Side-chain changes in a minibinder against a RelE-family toxin

The starting design is a 63-residue helical minibinder, modelled with its second and third helices lying against a bacterial RelE-family toxin, the toxin component of a toxin-antitoxin system. All structures and binding effects described here are computed predictions, not experimental measurements.

Target sequence: MPRLEFSDRFADDLSRVTSCKVEANIYAALDNVEAFGEFGSRLIPDSILRVFGEGVRKMVVSPFGLIYTYYPEKDLVAIEALIGWRTAR

Starting design: GESFEELAEKARQAPDDFDAFAELLQQAYDVMDELFDRGEDVDDYLDTFNELFDILKKMKKAQ

Predicted structure:
């Protein structure tokens, strides 16, 4: 069973979410990547790759992208950030 | 390419084949992801995606 680990950055990002619908979608996305860490997109802007590393993936949680790294050999999903995608463009 | 809706419908029609379902759901996700990156409203697609993802998780547990 995969482990979820949460960065301090993600905790801070999540604390600023104000929409109940968006928050519910974030928890759904966390559950989804916990079950299927390989699922998210690897098409990540260079600005994000420079900060979090080239191994990160994105799970869409409009209007955010959930940034995480999947380590299959450790059975670990490391949640890195929740990035407003409008600002990431 | 196929639309999100076409891919989602194909996935619903193949619920007994985990690999086929997972591949179709991945393709649907990639379409939604591209639309999101372009700034399009994907809220309805996200709702459908999460429903299908729940099915995928159930299929995995049945393996």

Binder helix 2 runs from the target loop bearing Phe36 and Phe39, along the strand from Lys58 to Val60, to Trp85. Its Tyr29 hydrogen-bonds to the strand's backbone, its Asp33 and Asp37 pair with target Lys58, and its own Phe36 lies between target Val60 and Trp85. Helix 3 follows the target helix from Lys21 to Ala35 and returns to the phenylalanine loop. Each variant is built on and compared with the incumbent, the best design so far.

(1) F49L, in helix 3, leaves predicted binding about the same. Binder Phe49 rests against target Phe39, whereas leucine finds no lasting partner, and binder Tyr29 stops packing against target Val60. The ring appears dispensable, but the incumbent stands.

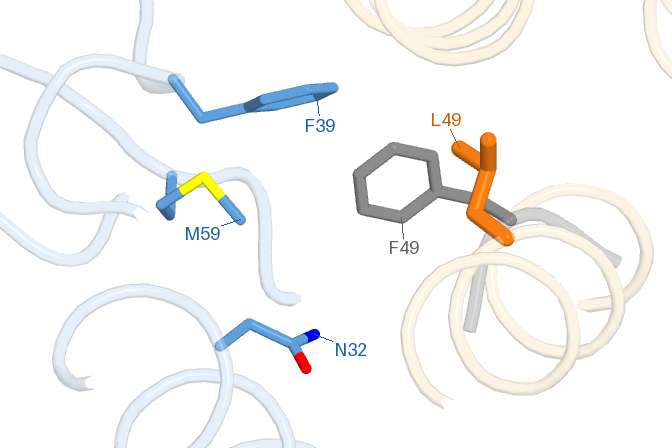
F49L, with the old side chain in gray, the new one in orange, and target Asn32, Phe39 and Met59 in blue. In every panel, a dashed line is a polar contact in that particular model; the text counts only contacts that most of the models share.

(2) Q26L and F36N in helix 2, with F49H in helix 3, give a much poorer predicted binder. In the incumbent, Gln26 and Phe49 engage target Phe39, while binder Phe36 nestles among target Val60, Ser62, Pro63, Phe64 and Trp85. The variant cannot be placed reliably on the target, so its contacts are unknown and no single change can be blamed.

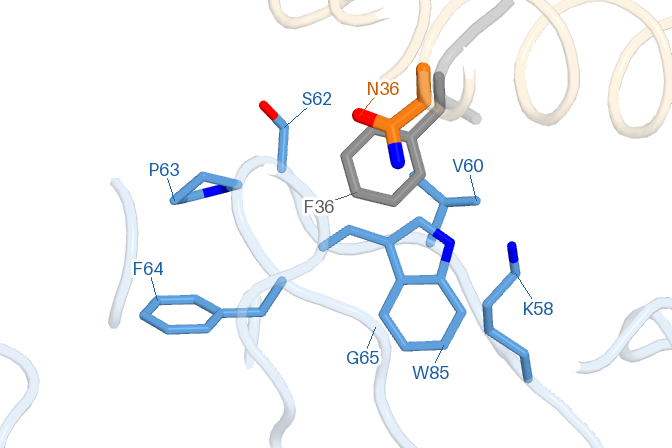
F36N among target residues including Val60, Pro63, Phe64 and Trp85.

(3) F36L is predicted to diminish binding. Of the target residues around binder Phe36, leucine reaches only Val60. Hydrogen bonds from binder Asp33 to target Ser41 and from binder Lys60 to the backbone of target Ala35 also disappear. Hydrophobicity alone seems insufficient at a site that accommodates a broad aromatic ring.

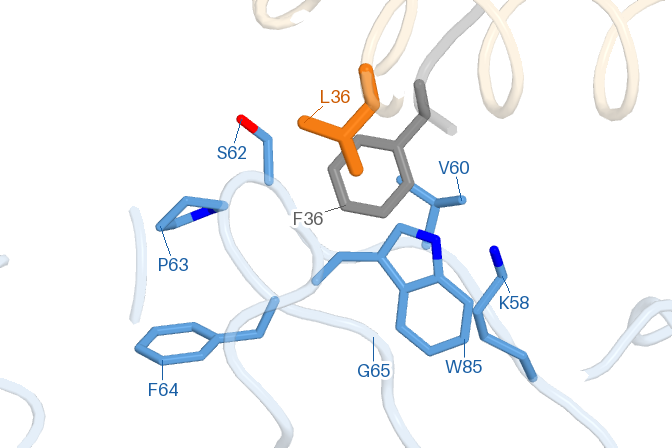
F36L beside target Val60, Ser62, Pro63, Phe64 and Trp85.

(4) The variant carrying F36M, D37E and F49M is a poorer predicted binder. Binder Met36 retains target Val60 and Trp85 but misses Ser62 to Phe64. Glu37 preserves the salt bridge to target Lys58 and the hydrogen bond to Trp85, while binder Met49 loses target Phe39. Reduced coverage at position 36 is a plausible cause, although the changes are not separated.

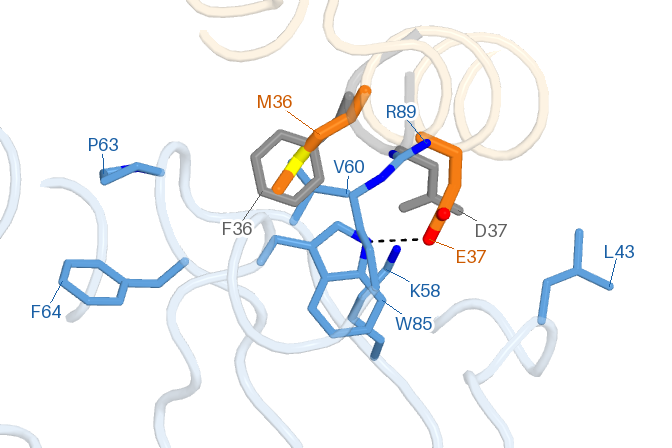
F36M and D37E near target Lys58, Val60, Phe64 and Trp85.

(5) F53M, in helix 3, is predicted to boost binding, and this variant becomes the incumbent. Methionine lies against target Asn32, Phe36 and Phe39, just as phenylalanine does. The contacts do not explain the gain, though a flexible side chain may fit this surface more comfortably than a rigid ring.

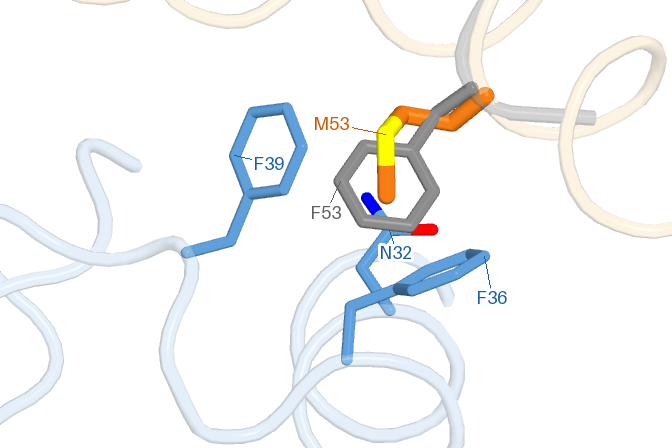
F53M with target Asn32, Phe36 and Phe39.

(6) Together, L56W, K57E and K60F in helix 3 are predicted to diminish binding sharply. Binder Trp56 keeps target Phe36 but loses Phe39, Glu57 gives up the hydrogen bond to target Asn32, and Phe60 holds neither of lysine's partners, target Ala35 and Phe36. Binder Met53 also parts from target Phe36, suggesting that this whole end of the helix loosens.

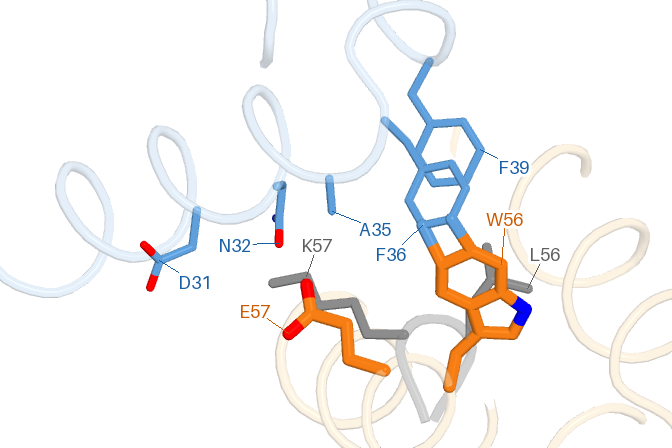
K57E and L56W alongside target Asp31, Asn32, Ala35, Phe36 and Phe39.

(7) Combining A22G in helix 2 with F49L and K57E yields a poorer predicted binder. Binder Gly22, like alanine, only grazes target Phe39, and Leu49 again loses that ring. Glu57 stays against target Ala35 and Phe36 but lacks the hydrogen bond to Asn32. An acid near target Asp31 may be unfavorable, as may glycine within a helix, but neither effect is isolated.

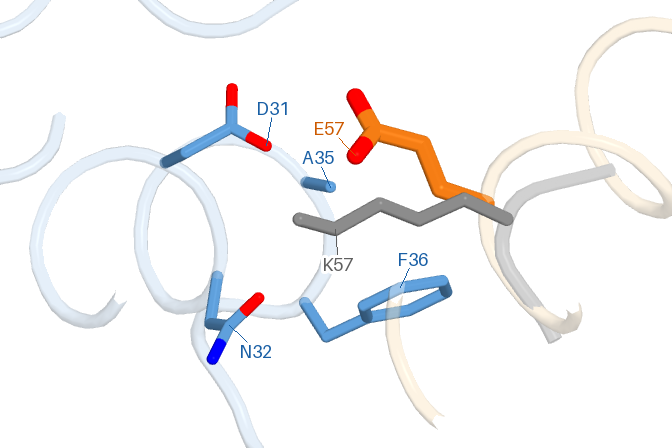
K57E near target Asp31, Asn32, Ala35 and Phe36.

(8) With F36I, L46I and N50I, the design is a far poorer predicted binder. The changes replace the ring beside target Trp85, the leucine against target Asn25 and the amide bonded to target Asn32. No dependable binding arrangement emerges. Lost contacts and isoleucine's branching close to the helical backbone could both contribute.

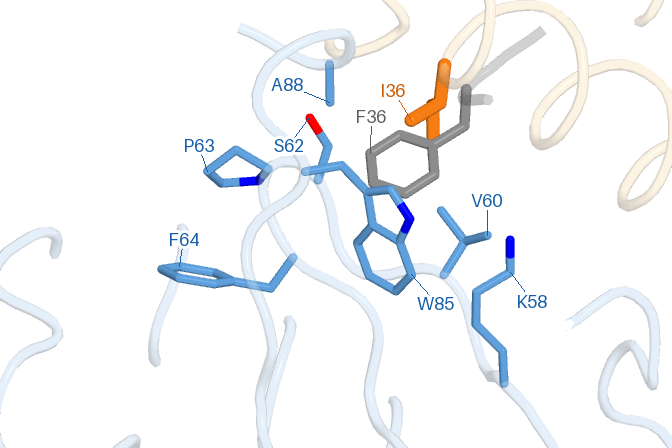
F36I with target Val60, Ser62, Pro63, Phe64 and Trp85.

(9) E6Q, in helix 1, has no appreciable effect on predicted binding. Neither glutamate nor glutamine engages the target consistently, which probably explains why removing the charge matters little. The incumbent keeps Glu6.

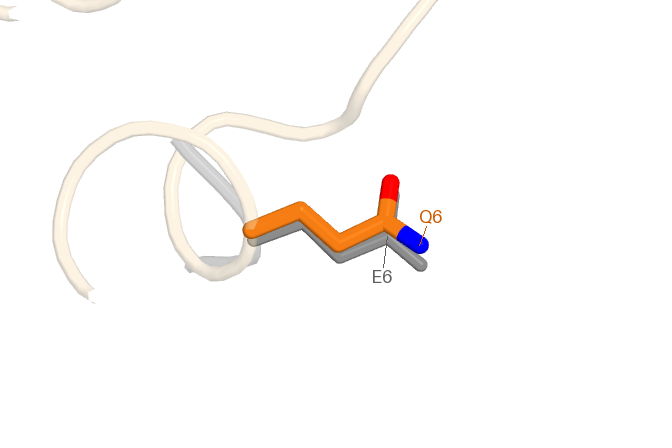
E6Q, with no target residue near enough to be drawn.

(10) M53Q makes the design a poorer predicted binder. Binder Gln53 adds a hydrogen bond to target Asn32 and still meets target Phe36, but loses Phe39. Since glutamine and methionine are similar in length, nonpolar contact with both rings seems worth more here than the added bond.

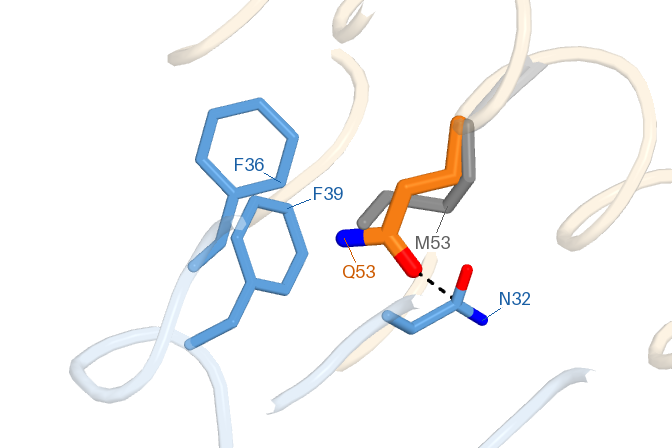
M53Q beside target Asn32, Phe36 and Phe39.

(11) L56N is predicted to diminish binding greatly. Binder Leu56 covers target Phe36 and Phe39, whereas asparagine merely brushes the former. Binder Met53 also loses target Phe39, and binder Lys57 loses target Phe36. The leucine appears to support a hydrophobic cluster that a polar amide cannot maintain.

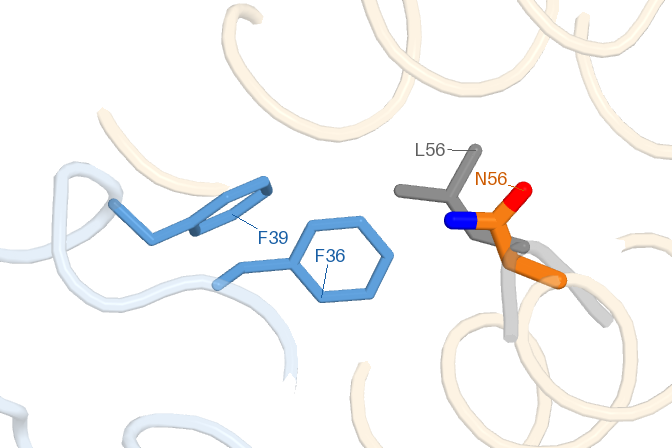
L56N with target Phe36 and Phe39.

(12) D43S, early in helix 3, gives a comparable predicted binder and is not carried forward. Aspartate hydrogen-bonds to target Ser62, which the shorter serine hardly reaches. That bond seems to contribute little, perhaps because water can take its place.

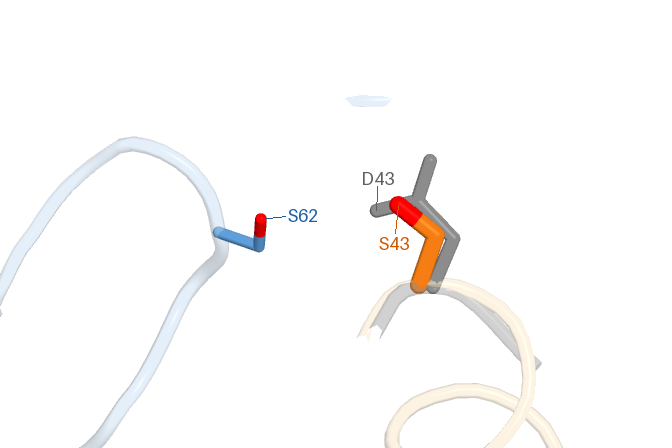
D43S next to target Ser62.

(13) F18V and Y29W in helix 2, together with K60Y, produce a much poorer predicted binder. Binder Val18 loses target Phe36, while Tyr60 keeps that ring but lacks lysine's bond to the backbone of target Ala35. Binder Trp29 still lies along the target loop and strand, yet forfeits tyrosine's hydrogen bonds to the backbone of Lys58 and Val60. The missing backbone bonds are a possible cause, though no change is tested alone.

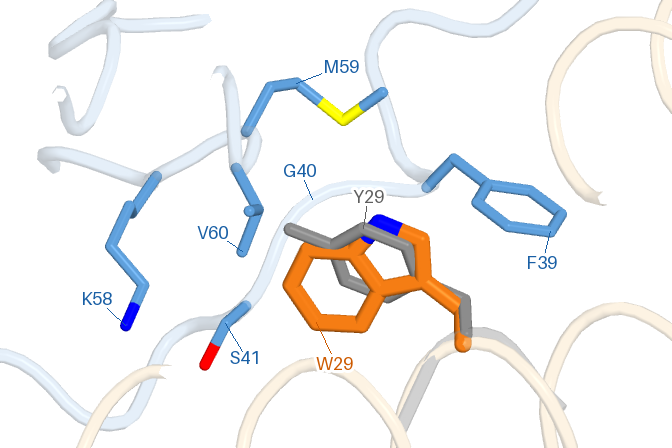
Y29W among target Phe39, Gly40, Ser41, Lys58, Met59 and Val60.

(14) R38E, in helix 2, leaves predicted binding essentially level. Neither side chain makes a persistent contact with the target, so even a charge reversal appears tolerable. Arg38 remains in the incumbent.

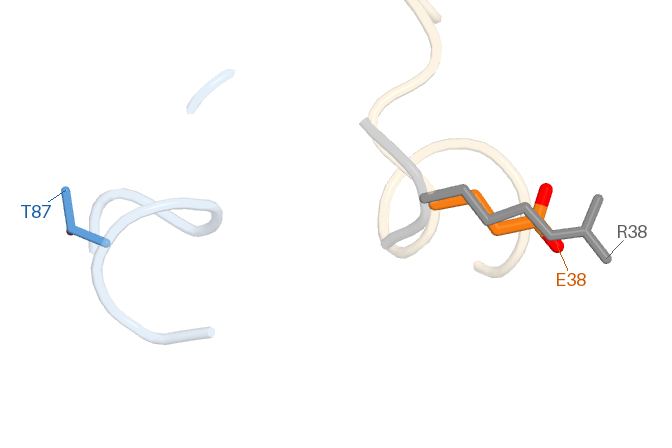
R38E with target Thr87.

(15) The N50S variant is a poorer predicted binder. Binder Asn50 hydrogen-bonds to target Asn32, but serine has no stable partner, and binder Leu46 also comes away from target Asn25. Serine is probably too short to bridge the two helices.

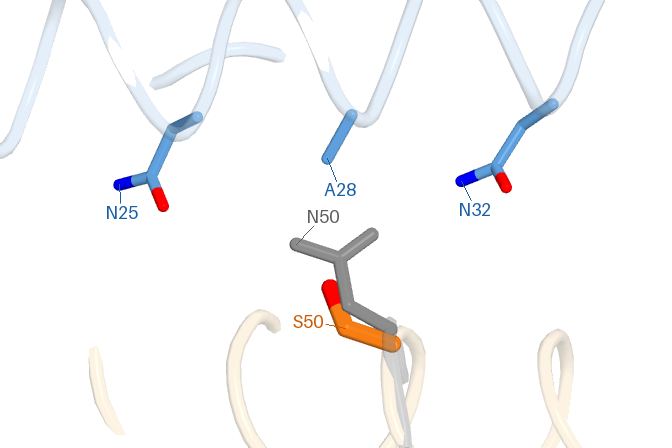
N50S opposite target Asn25, Ala28 and Asn32.

(16) A22K gives a better predicted binder and joins F53M in the incumbent. Where alanine scarcely reaches target Phe39, lysine lies against the ring and forms a salt bridge with target Glu38. Its hydrocarbon stem and charged tip seem to suit these neighboring residues, outweighing the lost contact between binder Lys57 and target Phe36.

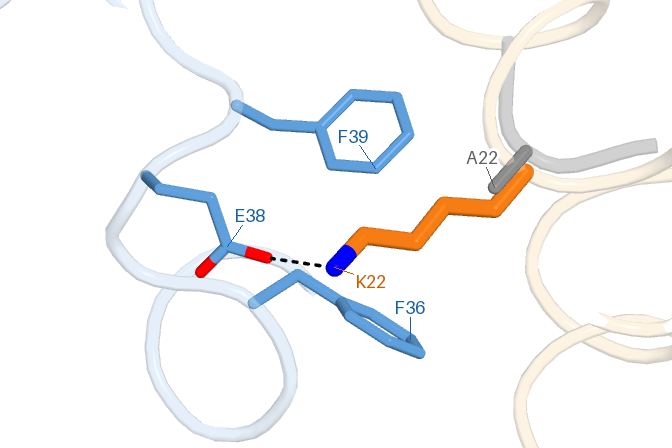
A22K near target Phe36, Glu38 and Phe39.

(17) K57W is predicted to diminish binding. Tryptophan keeps target Ala35 and reaches target Met1, but gives up lysine's packing and hydrogen bond with target Asn32. Both variants with glutamate here also lack that bond, which supports the inference that it is useful.

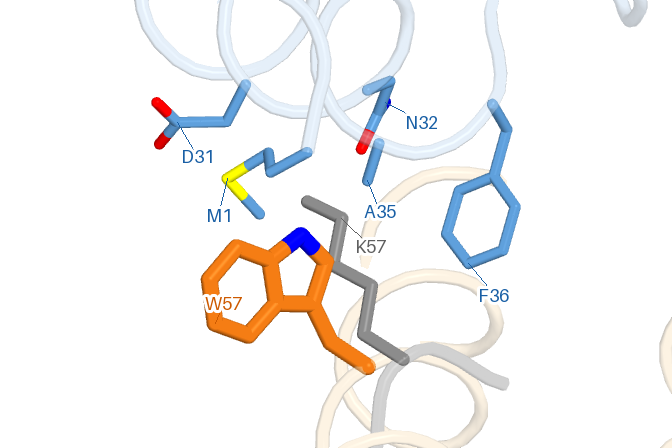
K57W with target Met1, Asp31, Asn32, Ala35 and Phe36.

(18) F18Y, D19P and E23A, near the start of helix 2, are together predicted to boost binding, and all are retained. Binder Tyr18 has less contact with target Phe36 than phenylalanine does, and positions 19 and 23 have no regular target partner before or after, so the contacts do not account for the gain. Proline may stabilize the helix's first turn, or removing acids may ease repulsion from target Glu38, but the credit cannot be assigned.

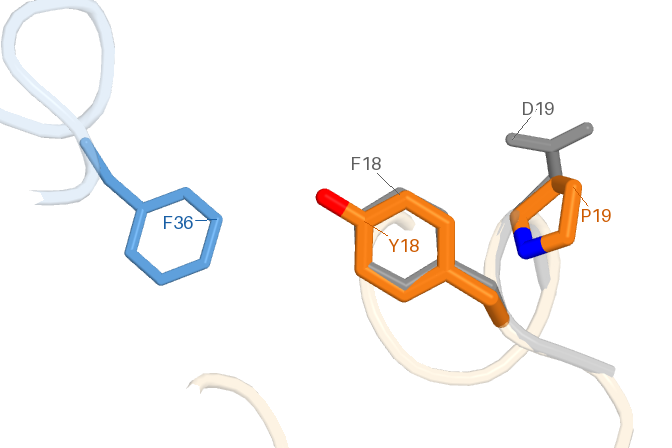
F18Y and D19P with target Phe36.

The best design overall carries F18Y, D19P, A22K, E23A and F53M. It is a far better predicted binder than the starting design, and its interface is modelled with confidence.

Final design: GESFEELAEKARQAPDDYPAFKALLQQAYDVMDELFDRGEDVDDYLDTFNELMDILKKMKKAQ

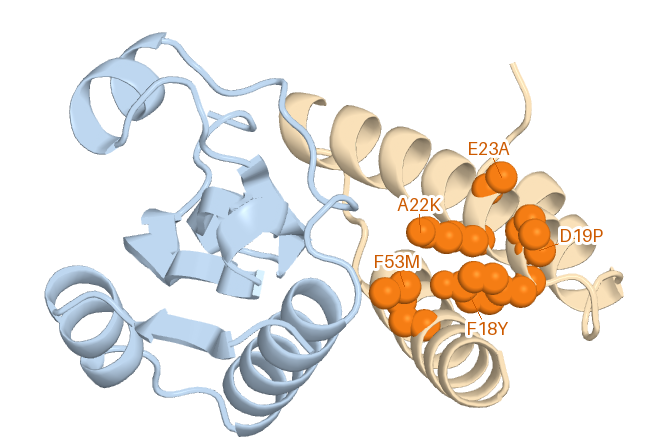
The final complex, with the target in pale blue, the binder in pale orange and side chains that differ from the start as orange spheres.

The predictions favor a binder that covers target Phe36 and Phe39 with nonpolar side chains, particularly methionine at binder position 53 and leucine at 56, and adds lysine at 22 to reach both target Phe39 and Glu38. At the other end of the site, they favor phenylalanine at binder position 36, spanning target Val60, Pro63, Phe64 and Trp85. Along helix 3, they prefer Asn50 and Lys57, which can both hydrogen-bond to target Asn32. Binder Gln26, Tyr29 and Lys60 bond to the target backbone, and binder Asp33 and Asp37 pair with target Lys58, although none of these is changed in isolation.

The predictions disfavor polar amides at binder positions 53 and 56, loss of the ring at 36, a shorter side chain at 50 and tryptophan at 57. Binder positions 6, 38, 43 and 49 accept the single changes tried with little predicted effect, so a modelled contact, as at 43 or 49, need not be one the design depends on.